An arginine stands at the end of a helix in the mRNA interferase YafQ, from Gammaproteobacteria, its charged side chain set between a hydrophobic patch and a short loop. This site is the target of a 91-residue helical minibinder.

Target sequence: MLKIRYSNHFKKDFKKVRNLPLPDLKAIFEVISTLEKGLTLDKKYKDHELSGNWAKFRECHIKPDQLLIYKINSDELQLARLGTHSDLF

Starting binder: NLIKSIYNFLKSLLTFIIDPALAASKNHKHLEEEYDKKIDRLVKEAIEEAEKMKKEYPKEVKELKKNKKKFTKKLKKDIKKIMKEKIKALQ

In silico complex, binder last:
């Protein structure tokens, strides 16, 4: 199990979603839990590397317009951002 | 057992959202009150989802609905304990 690290920006992003209905919370939890276990995400999540300012980070789509930006480094899962494409780019 | 699976899922989900909430909040007493209300809502929603499986699990769905108060009270106690342990670890 990777140790989860939360960026300051992720904490603010999460505050916006922490009161969503159970199905939405379940979707977020299932993706992050899969990553915490060091497992590969299903292809439907469109997980891929980012470049430019986000070099070495990855992005996946929990939902079509709900993006998670993260990085796995050593034994850590670093959660960077959680939001819409408009919020993050 | 469906009831145990639902309980463990909700406990895991609630435990997962505690860490970023604690790191973002300065008022930990308010956070405990927020979680009590959140647990009431999530249990209600979980029962609504379990009702979709009533044909497959009729006895367990009926039992969960009958014992909603006991289920909720136990979950609130477990989550409150976890939250207090995490708050203590921050000090």
């Amino acid at each position: 199990m990777l140790k989860i690290r939360y960026s300051n920006h992720f904490k603010k992003d999460f505050k916006k979603v922490r009161n969503l209905p159970l199905p939405d919370l379940k979707a977020i939890f299932e993706v992050i839990s899969t990553l915490e276990k060091g497992l590969t995400l299903d292809k439907k999540y469109k997980d891929h590397e980012l470049s430019g300012n986000w070099a070495k980070f990855r992005e996946c789509h929990i939902k079509p317009d709900q993006l998670l930006i993260y990085k796995i480094n050593s034994d850590e899962l670093q959660l960077a951002r959680l939001g819409t494409h408009s919020d993050l780019f | 057992n469906l009831i145990k699976s639902i309980y463990n899922f909700l406990k895991s989900l609630l435990t997962f959202i505690i860490d970023p909430a604690l790191a973002a909040s300065k008022n930990h007493k308010h956070l405990e009150e927020e979680y009590d209300k959140k647990i009431d809502r999530l249990v209600k929603e979980a029962i609504e989802e379990a009702e979709k499986m009533k044909k497959e699990y009729p006895k367990e769905v009926k039992e969960l609905k009958k014992n909603k108060k006991k289920f909720t009270k136990k979950l609130k106690k477990d989550i409150k304990k976890i939250m207090k342990e995490k708050i203590k670890a921050l000090q």

The binder's first helix lies along target Tyr6, Phe14, Leu25 and Phe29, while its second meets the arginine, Arg18, and the stretch from Asn19 to Leu22. However plausible, all structures and binding effects here are computed rather than measured.

## Round 1: Positions 16, 17 and 38

F16I+I17V+K38Y alters both helices. Binder Phe16 rests against target Phe14, Phe29 and Ile32, Ile17 touches Phe14, and Lys38 hydrogen-bonds to Asn19 and the Arg18 backbone. Once these mutations are introduced, predicted binding weakens. Ile16 reaches only Phe29, Val17 keeps Phe14, and Tyr38 holds Arg18 but not Asn19. Lost packing may contribute, though no mutation is isolated.

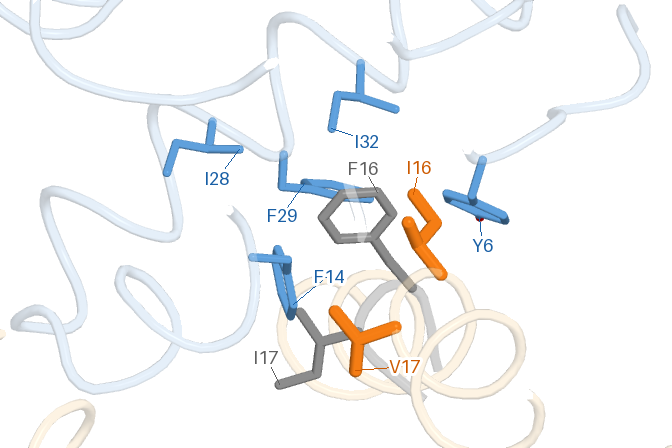
F16I and I17V near target Phe14, Phe29 and Ile32, with old side chains gray, new ones orange and target residues blue. Here and below, any dashes link polar atoms that lie close in one sampled model; the text follows the consensus of the predictions, so the two can differ.

## Round 2: Position 21

A21E replaces a first-helix alanine that only grazes target Arg18. The resulting binder is a stronger predicted hit than the starting design, and A21E is carried forward. Glu21 lies against target Phe14 and forms a salt bridge with Arg18, so added reach and complementary charge probably both help.

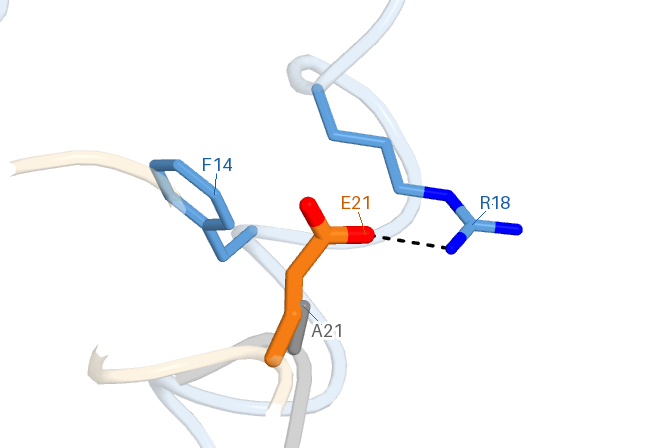
A21E beside target Phe14 and Arg18.

## Round 3: Position 38

K38Y, now alone, replaces the lysine bonded to target Asn19 and the Arg18 backbone. The variant is predicted to be a worse binder than the best design so far. Tyr38 leans on Arg18 and keeps the backbone bond, but loses Asn19. First-helix contacts also rearrange around target Tyr6 and Leu25, so the cost may depend on the surrounding interface.

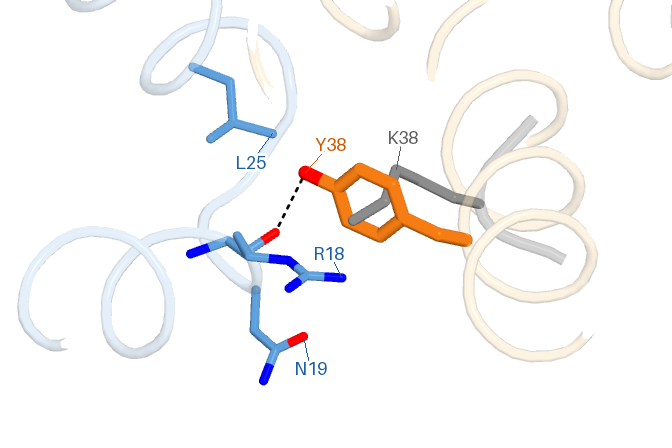
K38Y with target Arg18, Asn19 and Leu25.

## Round 4: Position 41

R41I removes a second-helix arginine that hydrogen-bonds to the backbone of target Asn19 and Leu20. Carrying it, the modelled complex appears less stable. Ile41 finds no lasting partner, and the binder shifts, losing contacts with target Tyr6. A nonpolar side chain cannot replace those bonds, which likely matters.

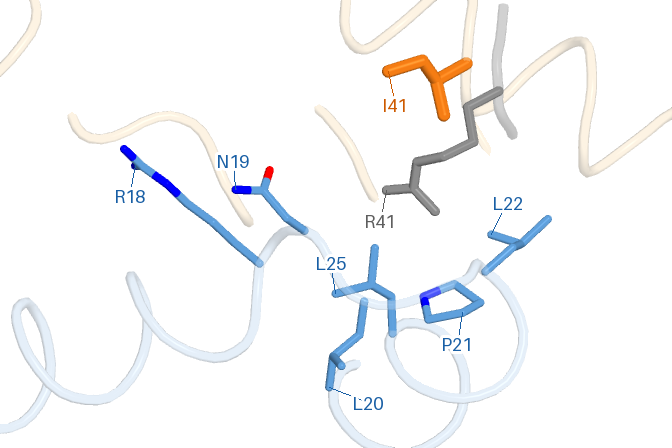
R41I facing target Asn19 and Leu20.

## Round 5: Position 41

R41M replaces the same loop-binding arginine with a flexible, unbranched residue. The computed verdict for binding is impairment. Met41 also fails to settle on the target, suggesting that missing hydrogen bonds, more than shape, explain both results.

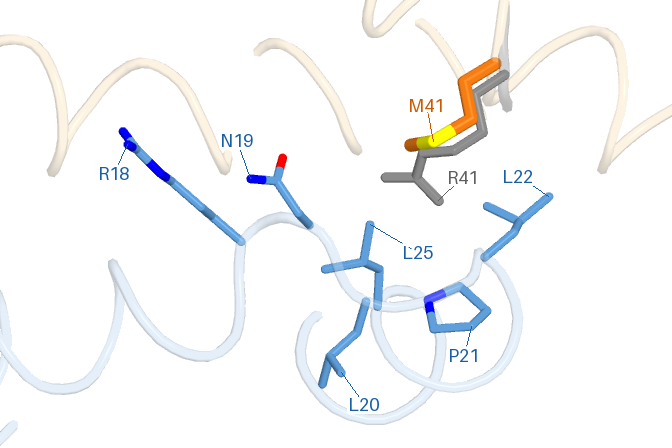
R41M facing target Asn19 and Leu20.

## Round 6: Position 12

S12V changes a small first-helix residue lying against target Phe29. Once it is introduced, the design becomes a far weaker binder in prediction. Val12 still touches Phe29, but contacts farther along the helix with target Tyr6 and Phe14 disappear. The branched side chain may fit poorly enough to nudge the helix.

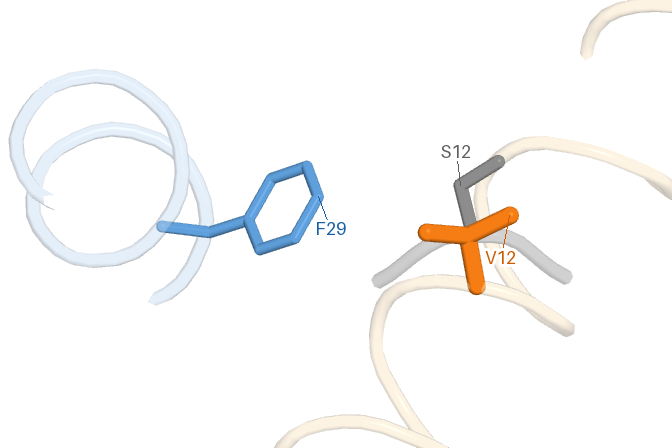
S12V against target Phe29.

## Round 7: Position 19

D19F replaces a first-helix aspartate that touches target Tyr6. This binder is a weaker predicted hit than the best design so far. Phe19 touches the same tyrosine, and the contacts do not explain the loss.

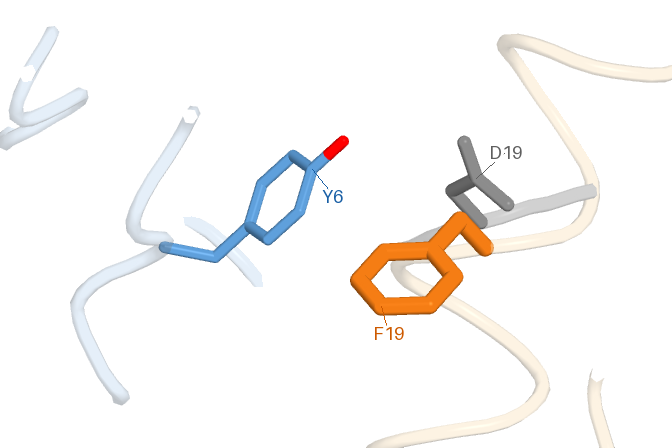
D19F beside target Tyr6.

## Round 8: Position 10

L10F enlarges a first-helix leucine that meets target Leu22. The variant is expected to bind the target less well. Binder Phe10 keeps that contact, but packing against target Tyr6, Phe14 and Leu25 is reshuffled, perhaps to accommodate the ring.

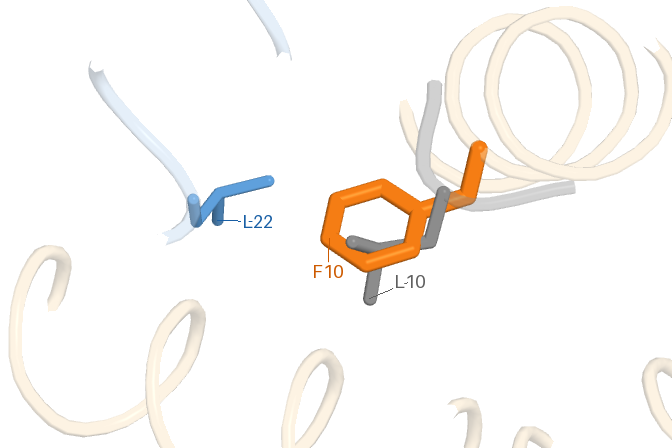
L10F against target Leu22.

## Round 9: Position 10

L10I swaps that leucine, next to target Leu22, for its isomer. Carrying it, the modelled complex appears far less stable. Ile10 has no steady contact, and binder Asp19 and Pro20 lose their packing. Leucine's shape seems to matter beyond its hydrophobicity.

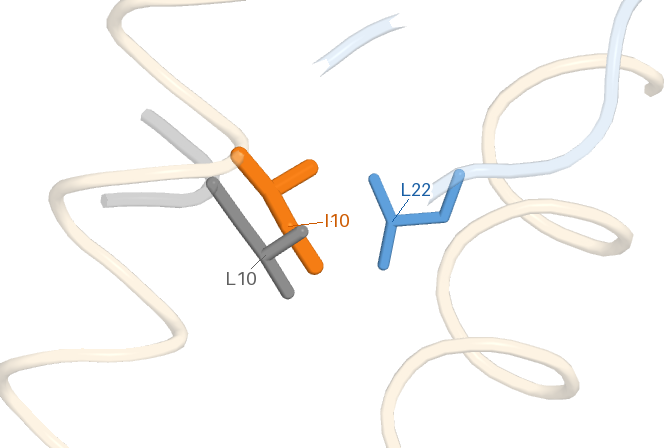
L10I near target Leu22.

## Round 10: Position 45

E45F replaces a second-helix glutamate that lies against target Pro21 and Leu22 and hydrogen-bonds to the Leu22 backbone. The predicted verdict is severe impairment. The variant cannot be placed reliably on the target, so blaming the lost bond remains an inference.

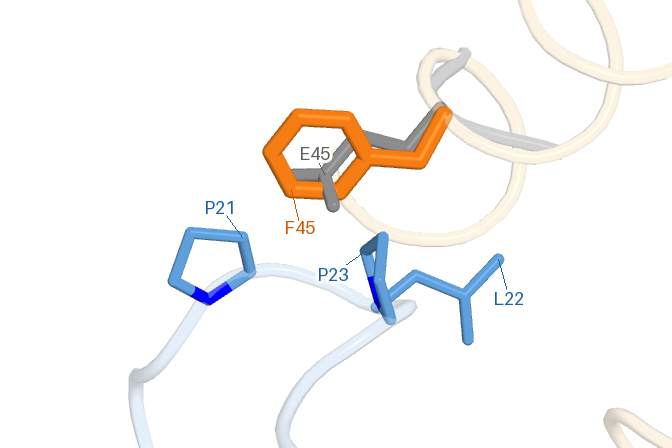
E45F, laid onto the earlier design's pose, near target Pro21, Leu22 and Pro23.

## Round 11: Positions 19, 21 and 90

In D19P+E21V+L90K, binder Asp19 starts against target Tyr6, Glu21 against Phe14 and Arg18, and third-helix Leu90 without a regular partner. With these mutations, predicted binding becomes much weaker. Pro19 retains Tyr6, Lys90 stays unengaged, and Val21 only brushes Arg18. The lost salt bridge and a proline within a helix are both plausible causes.

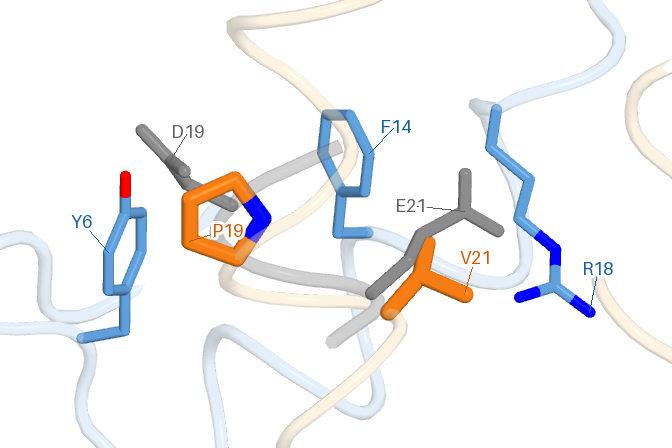
E21V and D19P with target Tyr6, Phe14 and Arg18.

## Round 12: Positions 17, 21 and 41

I17F+E21Y+R41E changes binder Ile17, which touches target Phe14 and Leu25, along with salt-bridging Glu21 and loop-binding Arg41. The result is a comparable hit in prediction and is not kept. Phe17 adds target Ile28 and Phe29, Tyr21 keeps its packing without the salt bridge, and Glu41 lets go of the loop. Extra hydrophobic burial may offset the polar losses.

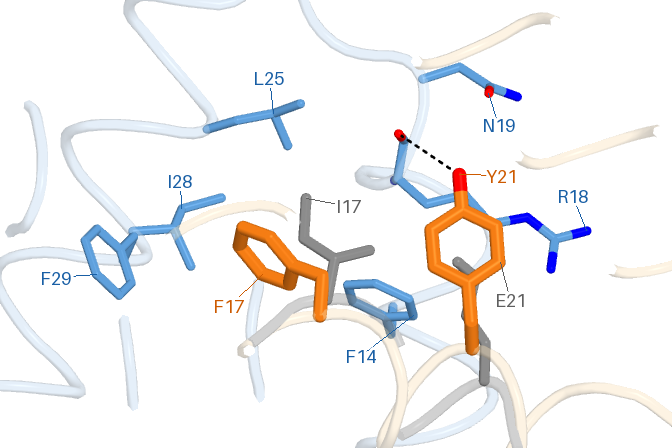
I17F and E21Y among target Phe14, Arg18, Leu25, Ile28 and Phe29.

## Round 13: Positions 20, 23 and 38

P20I+A23M+K38I replaces binder Pro20, on target Tyr6 and Phe14; Ala23, on Lys11; and Lys38, bonded to Arg18 and Asn19. The variant is predicted to be a better binder than the best design so far, and all three mutations are carried forward. Ile20 additionally reaches target Phe10, Met23 adds Tyr6, and Ile38 rests on Arg18. Fuller coverage of the aromatic patch or removal of a helical proline could help, but the credit cannot be divided.

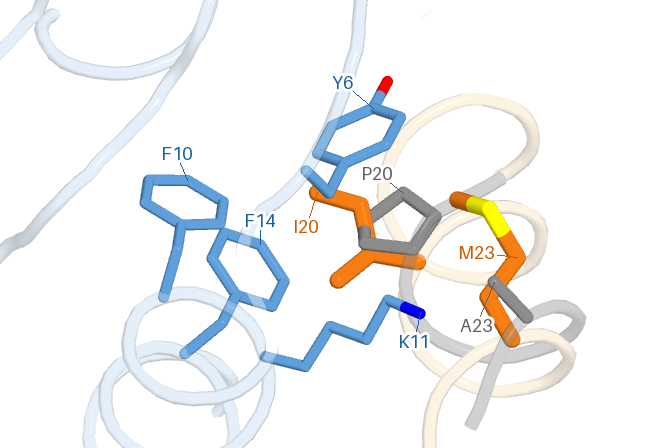
P20I and A23M with target Tyr6, Phe10, Lys11 and Phe14.

## Round 14: Position 10

L10S shortens the leucine touching target Leu22. Carrying it, the modelled complex appears much less stable. Ser10 makes no lasting contact, and binder Ile17 loses target Leu25. As with isoleucine, a large penalty accompanies separation from Leu22, suggesting that this contact anchors the helix.

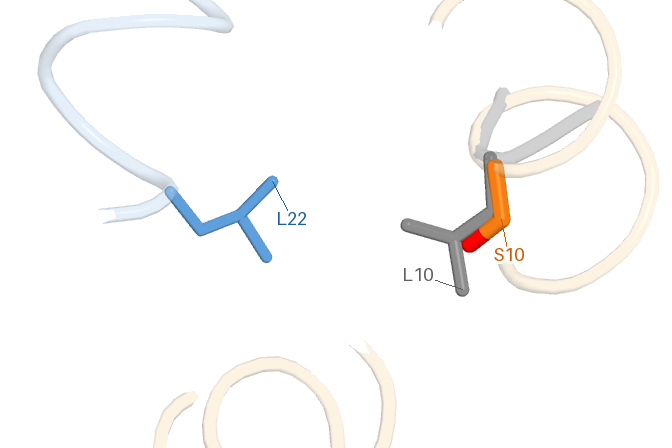
L10S near target Leu22.

## Round 15: Position 45

E45Q neutralizes the glutamate bonded to the target Leu22 backbone. The computed verdict is essentially no change, and Glu45 stays. Gln45 preserves both bond and packing, so the charge seems dispensable.

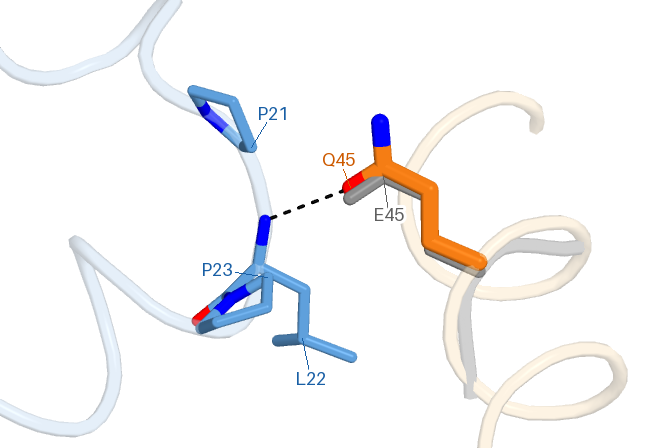
E45Q beside target Pro21, Leu22 and Pro23.

## Round 16: Position 45

E45M gives the same partner of target Leu22 a nonpolar side chain. Once it is introduced, predicted binding becomes far weaker. Met45 touches target Pro21 and Leu22 without the backbone bond. Set beside glutamine, this points to hydrogen bonding as the requirement.

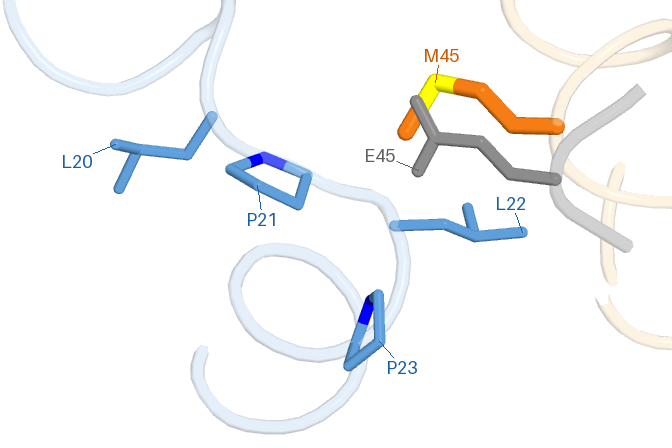
E45M beside target Pro21 and Leu22.

## Round 17: Position 38

I38Y replaces the isoleucine resting on target Arg18. This binder is a stronger predicted hit, and the mutation is kept. Tyr38 retains the packing and adds a hydrogen bond to the Arg18 backbone, a likely source of the gain. Unlike in round 3, tyrosine displaces no bond to target Asn19 and joins a remodelled first helix, which may explain the reversal.

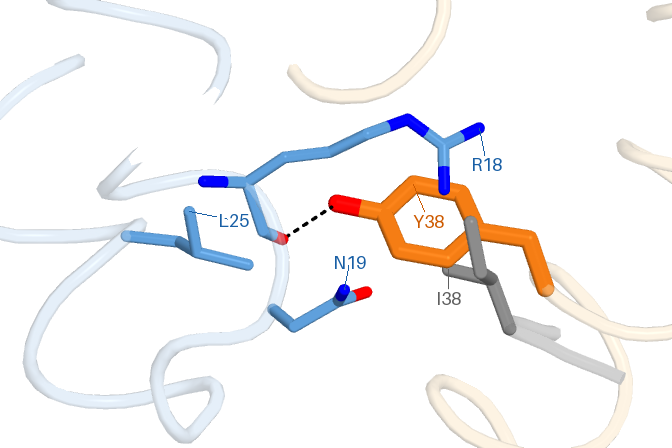
I38Y with target Arg18, Asn19 and Leu25.

## Round 18: Position 38

Y38R exchanges that tyrosine, packed and bonded against target Arg18, for arginine. The variant is predicted to be about as good a binder as the best design so far, and Tyr38 stays. Arg38 hydrogen-bonds to target Asn19, and binder Arg41 regains that residue's backbone, perhaps balancing the like charge now close to Arg18.

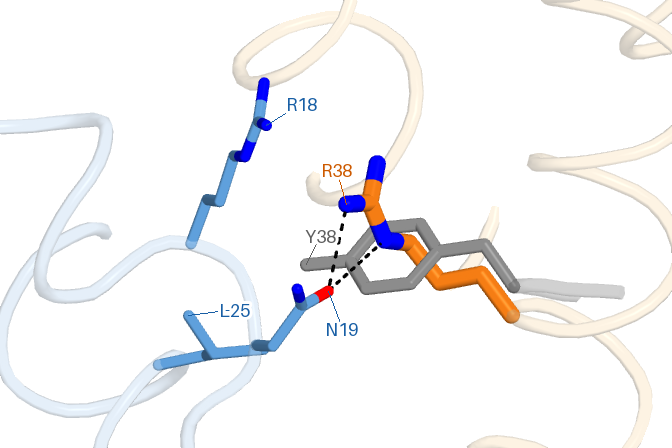
Y38R with target Arg18, Asn19 and Leu25.

## What the target asks of a binder

The overall best design carries P20I+A21E+A23M+K38Y and is predicted to bind far better than the start, with a confidently modelled interface.

Final sequence: NLIKSIYNFLKSLLTFIIDIELMASKNHKHLEEEYDKYIDRLVKEAIEEAEKMKKEYPKEVKELKKNKKKFTKKLKKDIKKIMKEKIKALQ

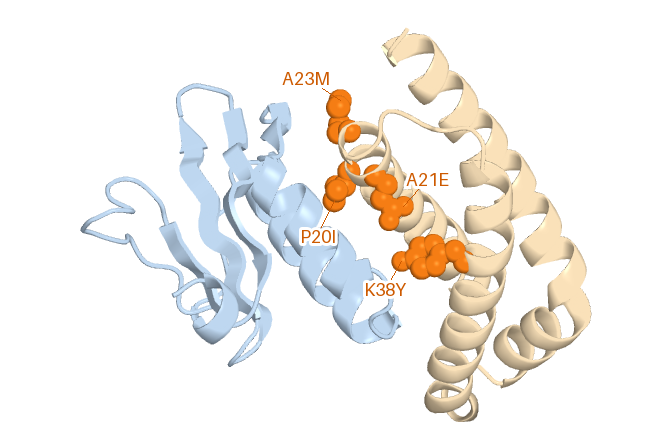
The whole final complex, with the target pale blue, the binder pale orange and side chains that differ from the start as orange spheres.

On the binder's first helix, the predictions favor a hydrophobic face, with Phe9, Leu13, Phe16 and Ile17 covering the target from Phe14 to Ile32. Fit appears exacting: position 10 prefers leucine against target Leu22, and position 12 prefers serine to valine against Phe29. Binder Glu21 complements target Arg18, while Ile20 and Met23, supported only as part of a joint change, meet the aromatic patch and Lys11.

On the second helix, the predictions favor side chains that hydrogen-bond to the target's backbone: arginine at 41, glutamate or glutamine at 45 and, in the final setting, tyrosine at 38, where arginine does about as well. They argue against nonpolar residues at 41 or 45, phenylalanine at 19, and enlarging, rebranching or shortening binder Leu10.